# Changing a nanobody against a tRNA-binding domain-containing protein

The target is a tRNA-binding domain-containing protein from Myxococcota.

Target sequence: MPFDDFARLDLRIGVVASAERVKKKDRLLDLRVDTGDGAPRRIISGIAASYAPEELVGKRVVVLCNLPPRDFGKGLVSEGMLLTAEVDGRVRTITVEDAAPGTPVL

Starting nanobody, numbered sequentially along its chain: QVQLQESGGGLVQAGGSLRLSCAASGSVISRYHTTWYRQAPGKQREWVATMLSDGSTYYASSVEGRFTLSRDNAKNTVYLQMNSLKPEDTAVYYCNLKRRFTSYWGQGTQVTVSS

Predicted starting complex, target first:
């Protein structure tokens, strides 16, 4: 992969402003994430097996901000992708605790 | 073990104001992230605004500039000041407190905005 392909990714630190379970979709969480560029983005993420919503509010996370919006059905439109790692069979968020929302991830 | 009491809903004409209160007992409200949601009949529950425990605030784009969160620690209460109300703001408003391993909900307070 050329470096220019990587350089086009808009990766930022975000702060989770709200999180809740998605009705009838047990694997999904519905997040609002401040990425430093206006009102928080809606992010739909498949991490409900690893996190309760209350663990996520106030947390720093890494968001890929320049994906096309994705509809998970019934108007559940995600405006980015939460980046995660798998550690010992569990999905974990990636964070930099002191970073301001909107901080670029390089 | 934490109880929440929402209050301040009612009927108001468009352009008017209401102040909602979310009062907590059984714990200190400033240790929690406080979120307001709303749900109109036949619609999915919608995120409105959040005050994190550190006092930082976030608003949905539909309410930004019209709604303001504040907190009074002496009264153990978070307020949602709602100005320039529109008929589209008509809903039951719910307060939610979240901390690392806990989440508590109020029973809701009805806000009705007439044209």
């Amino acid at each position: 992969m050329p470096f220019d392909d990587f350089a086009r990714l808009d990766l930022r630190i975000g702060v989770v402003a709200s999180a809740e379970r998605v009705k009838k979709k047990d694997r999904l969480l519905d997040l609002r994430v401040d990425t430093g560029d206006g009102a928080p983005r809606r992010i739909i993420s498949g991490i409900a097996a690893s996190y309760a919503p209350e663990e996520l509010v106030g947390k720093r996370v890494v968001v890929l901000c320049n994906l096309p919006p994705r509809d998970f059905g019934k108007g559940l439109v995600s405006e980015g992708m939460l980046l995660t790692a798998e550690v010992d069979g569990r999905v974990r968020t990636i964070t930099v605790e002191d970073a301001a929302p909107g901080t670029p991830v390089l | 073990q934490v109880q929440l009491q929402e209050s301040g809903g009612g009927l108001v004409q468009a352009g008017g104001s209401l102040r909602l209160s979310c009062a907590a007992s059984g714990s200190v409200i400033s240790r929690y992230h406080t979120t307001w949601y709303r749900q109109a009949p036949g619609k999915q529950r919608e995120w409105v605004a959040t005050m994190l425990s550190d006092g930082s605030t976030y608003y949905a784009s539909s309410v930004e500039g019209r709604f303001t969160l504040s907190r009074d620690n002496a009264k153990n209460t978070v307020y949602l000041q709602m100005n320039s109300l529109k008929p589209e703001d008509t809903a039951v408003y719910y307060c939610n407190l979240k901390r690392r391993f806990t989440s508590y909900w109020g029973q809701g307070t009805q806000v009705t905005v007439s044209s």

All structures and binding effects described here are computed, not measured.

## Round 1: F101N

Problem: If the F101N variant were made, would it lose its grip on the target?

Solution: No, its predicted grip stays about the same. The binder's F101, in CDR3, only grazes target E54 and E55, and asparagine grazes E54 alone. The neighbouring R100 loses its backbone hydrogen bond to target E55, at little apparent cost. The starting design remains the parent sequence.

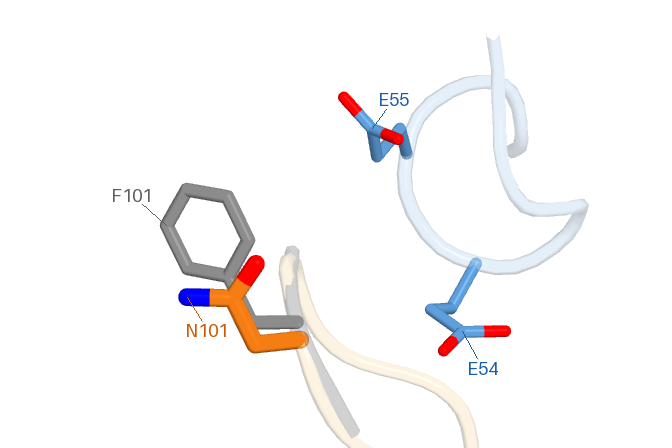
F101N near target E54 and E55, with the old side chain gray, the new one orange and target residues blue. These views use one predicted model apiece and draw its polar contacts as dashes; the text goes by what most predictions agree on, which may be fewer bonds.

## Round 2: R100Y

Problem: Which way does affinity move with R100Y?

Solution: Sharply downward in the prediction, so the parent sequence stays. The binder's R100, in CDR3, makes a backbone-to-backbone hydrogen bond with target E55; with tyrosine, no reliable pose emerges. Tyrosine has the same backbone groups, so the cause may be its ring or the loss of positive charge near an acidic helix.

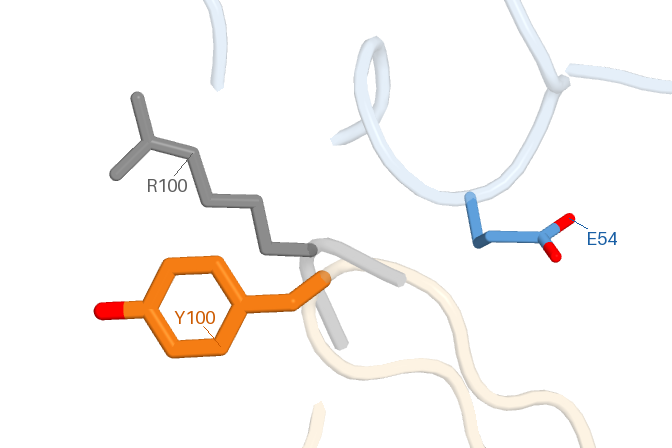
R100Y beside target E54.

## Round 3: Y58H

Problem: Can I order Y58H without worrying about losing binding?

Solution: No, predicted binding drops steeply, and the change is discarded. The binder's Y58, in CDR2, lies against target A17, D34 and P40. Histidine leaves the complex without a dependable pose, perhaps because its smaller, more polar ring cannot cover that patch.

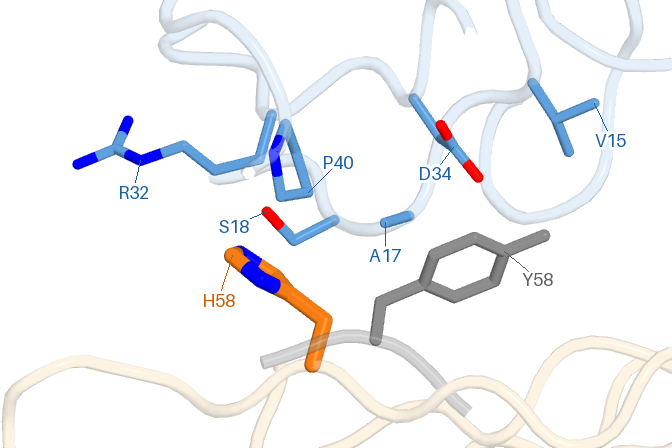
Y58H among target V15, A17, D34 and P40.

## Round 4: Y58P/K98Y

Problem: Would a Y58P/K98Y variant lose its hold on the target?

Solution: Yes, its modelled hold loosens greatly, and neither change is kept. Proline removes the ring resting on target A17, D34 and P40, while tyrosine replaces a CDR3 lysine lying against target P53 and E54. No trustworthy pose results, and either change could be responsible.

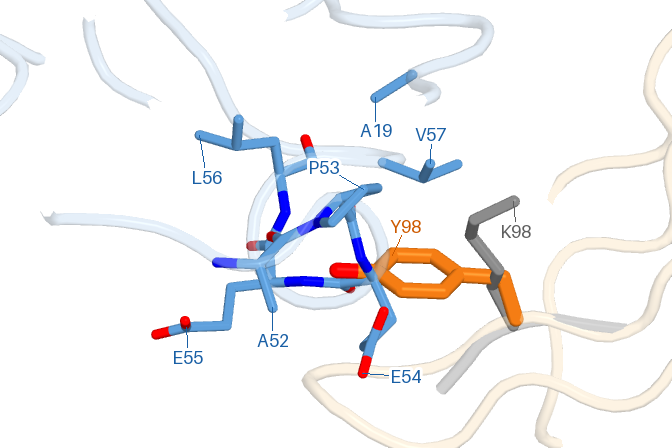
K98Y near target P53, E54 and V57, with the variant laid onto the parent's pose.

## Round 5: H33F/F101G

Problem: In which direction does H33F/F101G move affinity?

Solution: Far downward, by prediction, and both changes are dropped. The binder's H33, in CDR1, packs against target V57 and hydrogen-bonds to its backbone, a bond phenylalanine's ring cannot make. Glycine at the lightly touching position 101 may also loosen CDR3. The variant has no reliable pose, and the two effects cannot be separated.

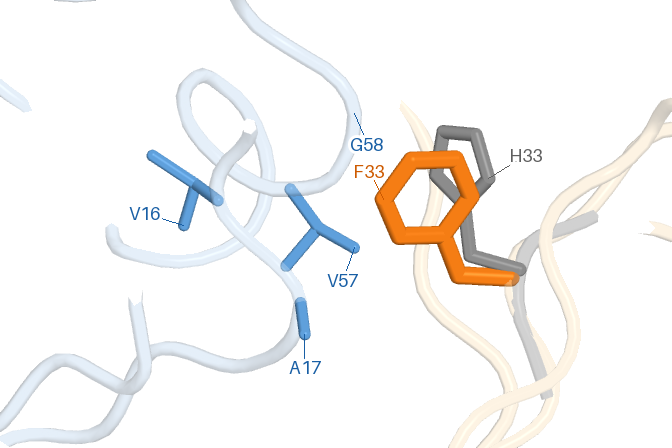
H33F near target A17, V57 and G58, overlaid on the parent's pose.

## Round 6: H33S

Problem: Is H33S safe to order if I want to keep binding?

Solution: No, binding is expected to drop, so histidine stays. The variant's placement on the target is uncertain. Serine can form hydrogen bonds, but it is probably too short to reach the backbone of target V57 or pack against that residue as histidine does.

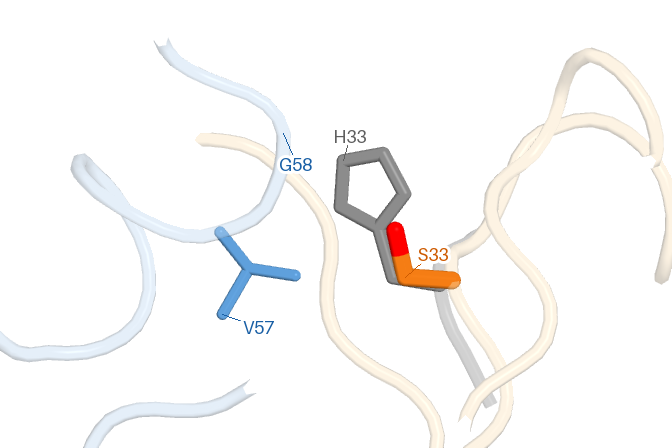
H33S beside target V57 and G58.

## Round 7: Y58I

Problem: If Y58I were made, would its grip weaken?

Solution: Yes, the computed grip weakens greatly, and the parent sequence stands. No convincing pose replaces the one with tyrosine on target A17, D34 and P40. Isoleucine is hydrophobic but short and branched, which suggests that a greasy side chain alone is not enough here.

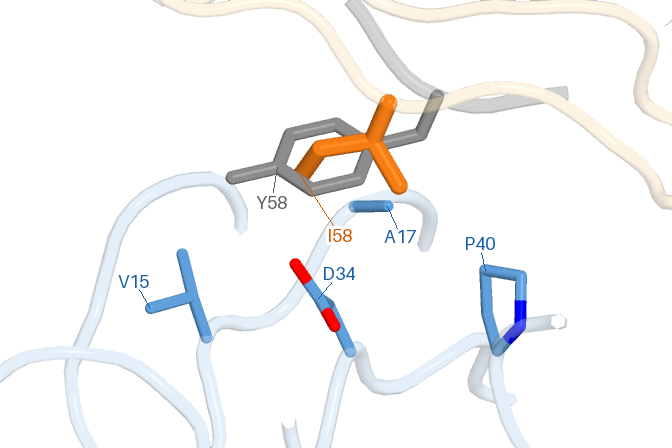
Y58I facing target V15, A17, D34 and P40.

## Round 8: L52H/Y58L

Problem: Where does affinity go with L52H/Y58L?

Solution: Steeply downward in the model, so neither change carries forward. The binder's L52, in CDR2, rests on target G58. Histidine brings polarity to that contact, while leucine removes the ring from binder position 58. The pose becomes unreliable, and the blame cannot be divided.

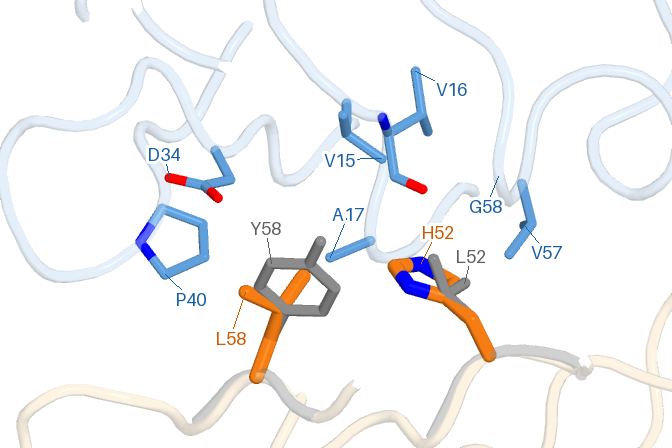
L52H/Y58L near target A17, D34, P40 and G58, placed on the parent's pose.

## Round 9: L52I/T102I

Problem: Can I order L52I/T102I and count on keeping binding?

Solution: No, predicted binding falls heavily, and both changes are set aside. Isoleucine alters the branching of the side chain on target G58, and also replaces a CDR3 threonine that only brushes target E54. No dependable pose remains, and the old contacts do not reveal which change matters.

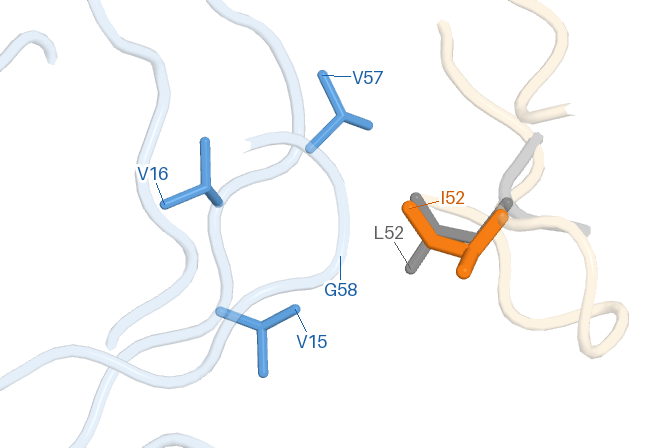
L52I near target V15, V16, V57 and G58.

## Round 10: L52F

Problem: Would the L52F variant lose its grip?

Solution: Yes, its predicted grip loosens a great deal, so leucine stays. Target G58 has no side chain, meaning that the binder's leucine packs close to the target's backbone. Phenylalanine yields no credible pose, possibly because this close fit demands a particular shape.

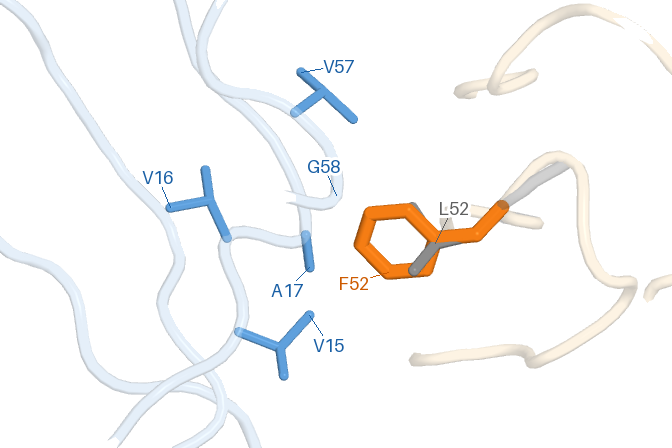
L52F near target V57 and G58, superimposed on the parent's pose.

## Round 11: S56T/S103N

Problem: Which way does affinity move with S56T/S103N?

Solution: Upward, as predicted by the model, and this variant becomes the parent sequence. Binder position 56, in CDR2, has no lasting target contact before or after. In CDR3, S103 only skims target E54, whereas the longer asparagine packs against it and forms a hydrogen bond.

Elsewhere, the binder's Y58 gains a hydrogen bond to target D34, and R100 loses its backbone bond to target E55. An amide suits a glutamate partner, but neither change is tested alone, so the credit belongs to the pair.

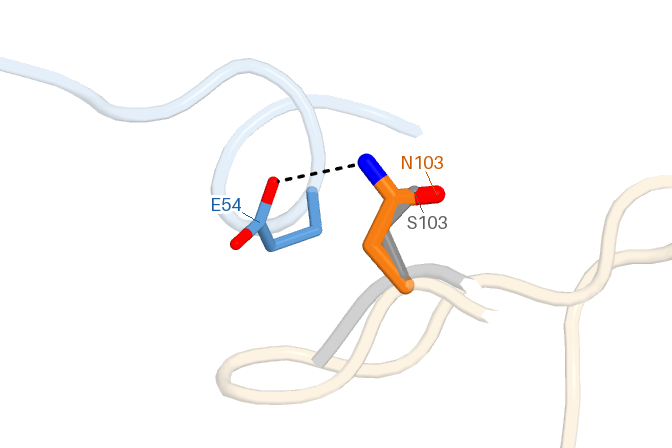
S103N beside target E54.

## Round 12: F101S

Problem: Can I order F101S without fear of losing binding?

Solution: Yes, binding is predicted to improve, and F101S joins the parent sequence. Both side chains only graze target E54, but the binder's R100 regains its backbone hydrogen bond to target E55. Serine may help the loop settle against the helix. Asparagine gave no gain in the earlier parent, so simply removing the ring may not be the explanation.

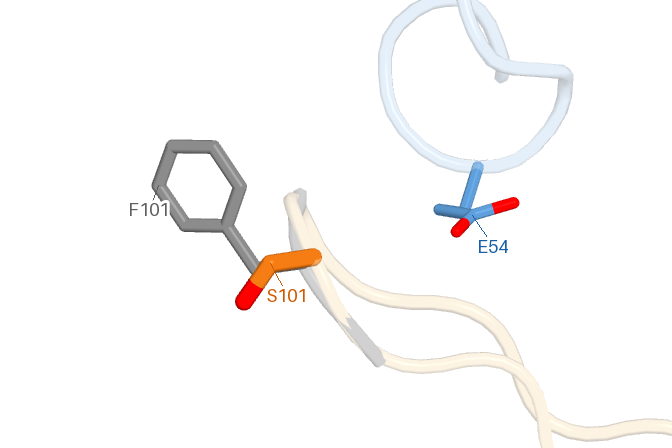
F101S near target E54.

## Round 13: Y58I

Problem: If Y58I were made in the current parent sequence, would it lose its hold?

Solution: Yes, the modelled hold again loosens greatly, and the change is discarded. The binder's Y58 now packs against target V15, A17, D34 and P40 and hydrogen-bonds to D34. Isoleucine has neither ring nor hydroxyl and gives no reliable pose, despite the gains elsewhere.

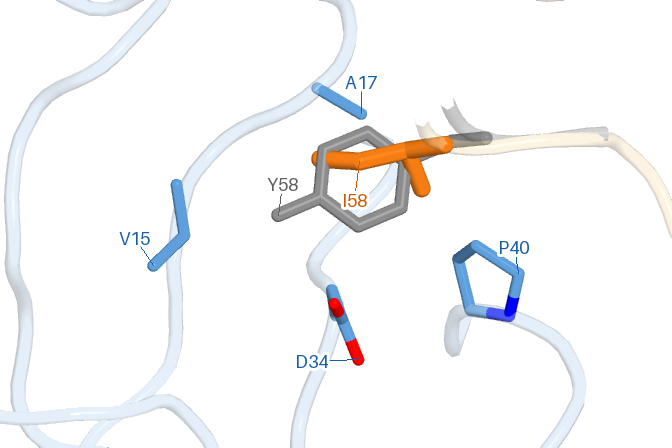
Y58I among target V15, A17, D34 and P40.

## Round 14: Y59R

Problem: In which direction does Y59R move affinity?

Solution: Nowhere much; predicted affinity stays put, as does the parent sequence. Tyrosine and arginine at this CDR2 position both just brush target A39 and P40. Such a marginal contact probably explains why a very different side chain is tolerated.

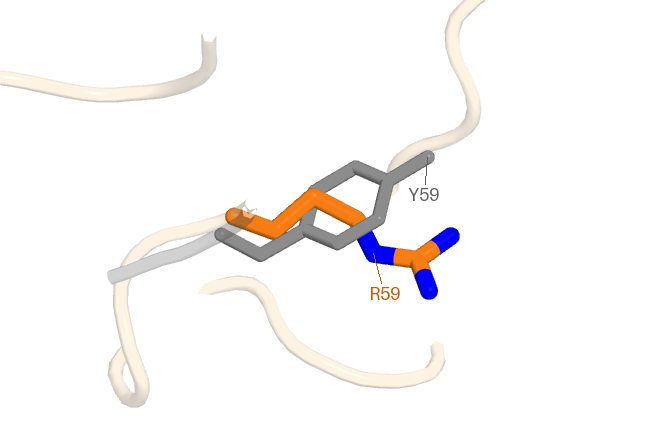
Y59R, with no target residue close enough to draw.

## Round 15: R100K

Problem: Is R100K safe to order if I want to keep binding?

Solution: Yes, computed binding improves, and R100K enters the parent sequence. Arginine's backbone hydrogen-bonds to that of target E55, while lysine's bonds to the backbones of both E54 and E55. Unlike tyrosine, lysine keeps the positive charge, and its slimmer tip may let the loop sit better against the helix.

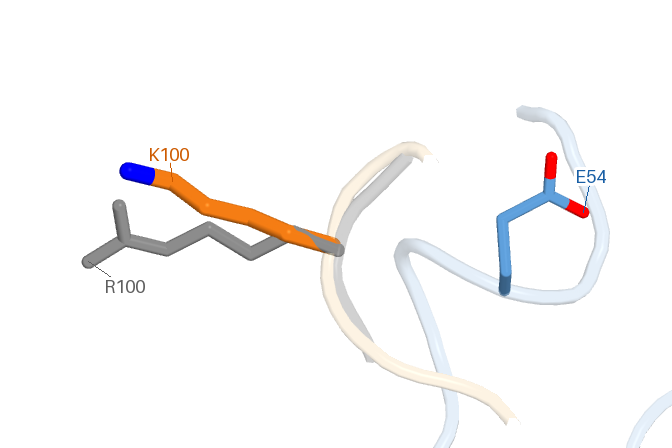
R100K beside target E54.

## Round 16: R99Y

Problem: Would an R99Y variant lose its grip?

Solution: No, its expected grip is about the same, and the parent sequence is unchanged. Either residue at this CDR3 position makes only glancing contact with target E54. Positive charge therefore seems dispensable at binder position 99.

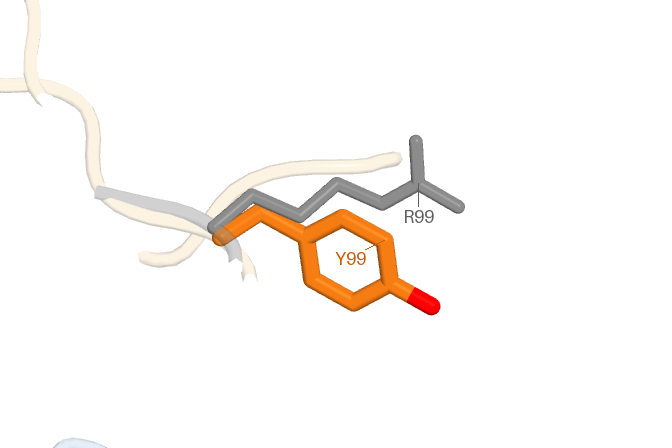
R99Y, with no target residue near enough to show.

## Round 17: K98H

Problem: Where does affinity go with K98H?

Solution: Far downward in the prediction, so lysine stays. The binder's K98 hydrogen-bonds to the backbone of target A19 and packs against P53 and E54. Histidine packs against target E54 and V57 but loses the A19 bond.

The binder's K100 also loses its backbone bond to target E55, and N103 its bond to E54. Lysine's reach and charge appear to support the whole CDR3 arrangement, which a shorter, mostly neutral ring cannot do.

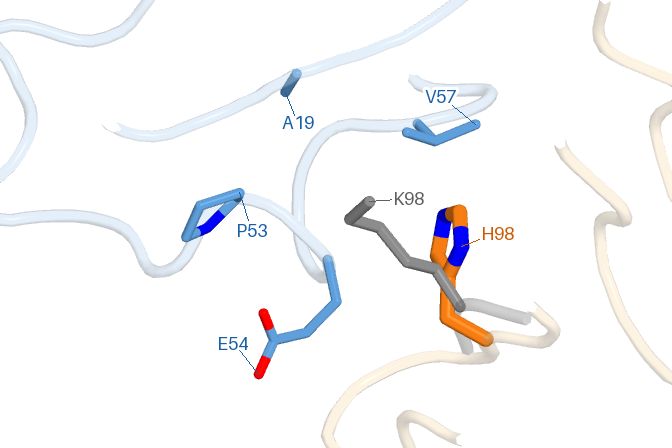
K98H among target A19, P53, E54 and V57.

## Round 18: Y32H/T35L/R99Y

Problem: Can I order Y32H/T35L/R99Y without worrying about losing binding?

Solution: Yes, binding is predicted to improve, and all three changes are kept. In CDR1, T35 hardly reaches target A17, whereas the larger, nonpolar leucine packs against target S18 and V57. Binder position 32 makes no lasting contact with either residue in place, and position 99 still only grazes target E54.

Target E20 also gains a hydrogen bond from the binder's framework Y37 and a salt bridge from K98. R99Y alone made little difference, and the new packing makes T35L a plausible contributor, but its effect is not isolated.

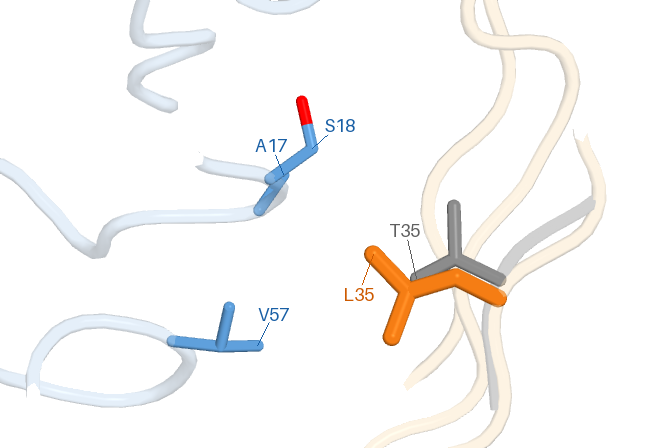
T35L near target A17, S18 and V57.

## The resulting design

The best design overall carries Y32H/T35L/S56T/R99Y/R100K/F101S/S103N. It has a confidently modelled interface and is predicted to bind far better than the start.

Final sequence: QVQLQESGGGLVQAGGSLRLSCAASGSVISRHHTLWYRQAPGKQREWVATMLSDGTTYYASSVEGRFTLSRDNAKNTVYLQMNSLKPEDTAVYYCNLKYKSTNYWGQGTQVTVSS

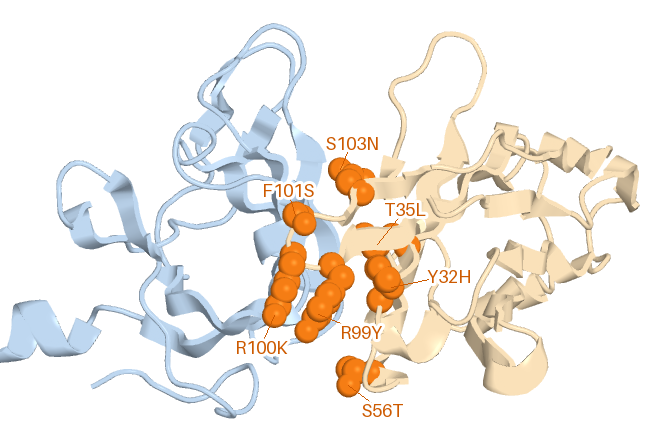
The final complex, with the target pale blue, the binder pale orange and the changed side chains as orange spheres.

## What this target wants from a binder

Along the target's strands, the predictions favor close packing combined with hydrogen bonds. Binder Y58 covers target V15, A17, D34 and P40 and bonds to D34. Binder H33 and T50 bond to the backbones of target V57 and A17, respectively. Leucines at binder position 52, on target G58, and position 35, on target S18 and V57, add nonpolar contact. The framework contributes too, with W47 on target A17, S18, R32 and P40, and Y37 and W105 on target E20, although those residues and T50 are never varied.

At the target's acidic residues, the predictions favor long, positive side chains and polar partners. Binder K98 pairs with target E20 while lying against P53 and E54. Binder K100 makes backbone bonds to target E54 and E55, helped perhaps by serine at 101, and N103 bonds to target E54.

The predictions argue against replacing binder H33, L52, Y58 or K98, and against tyrosine at 100. Binder positions 59 and 99, which scarcely meet the target, tolerate the changes tried.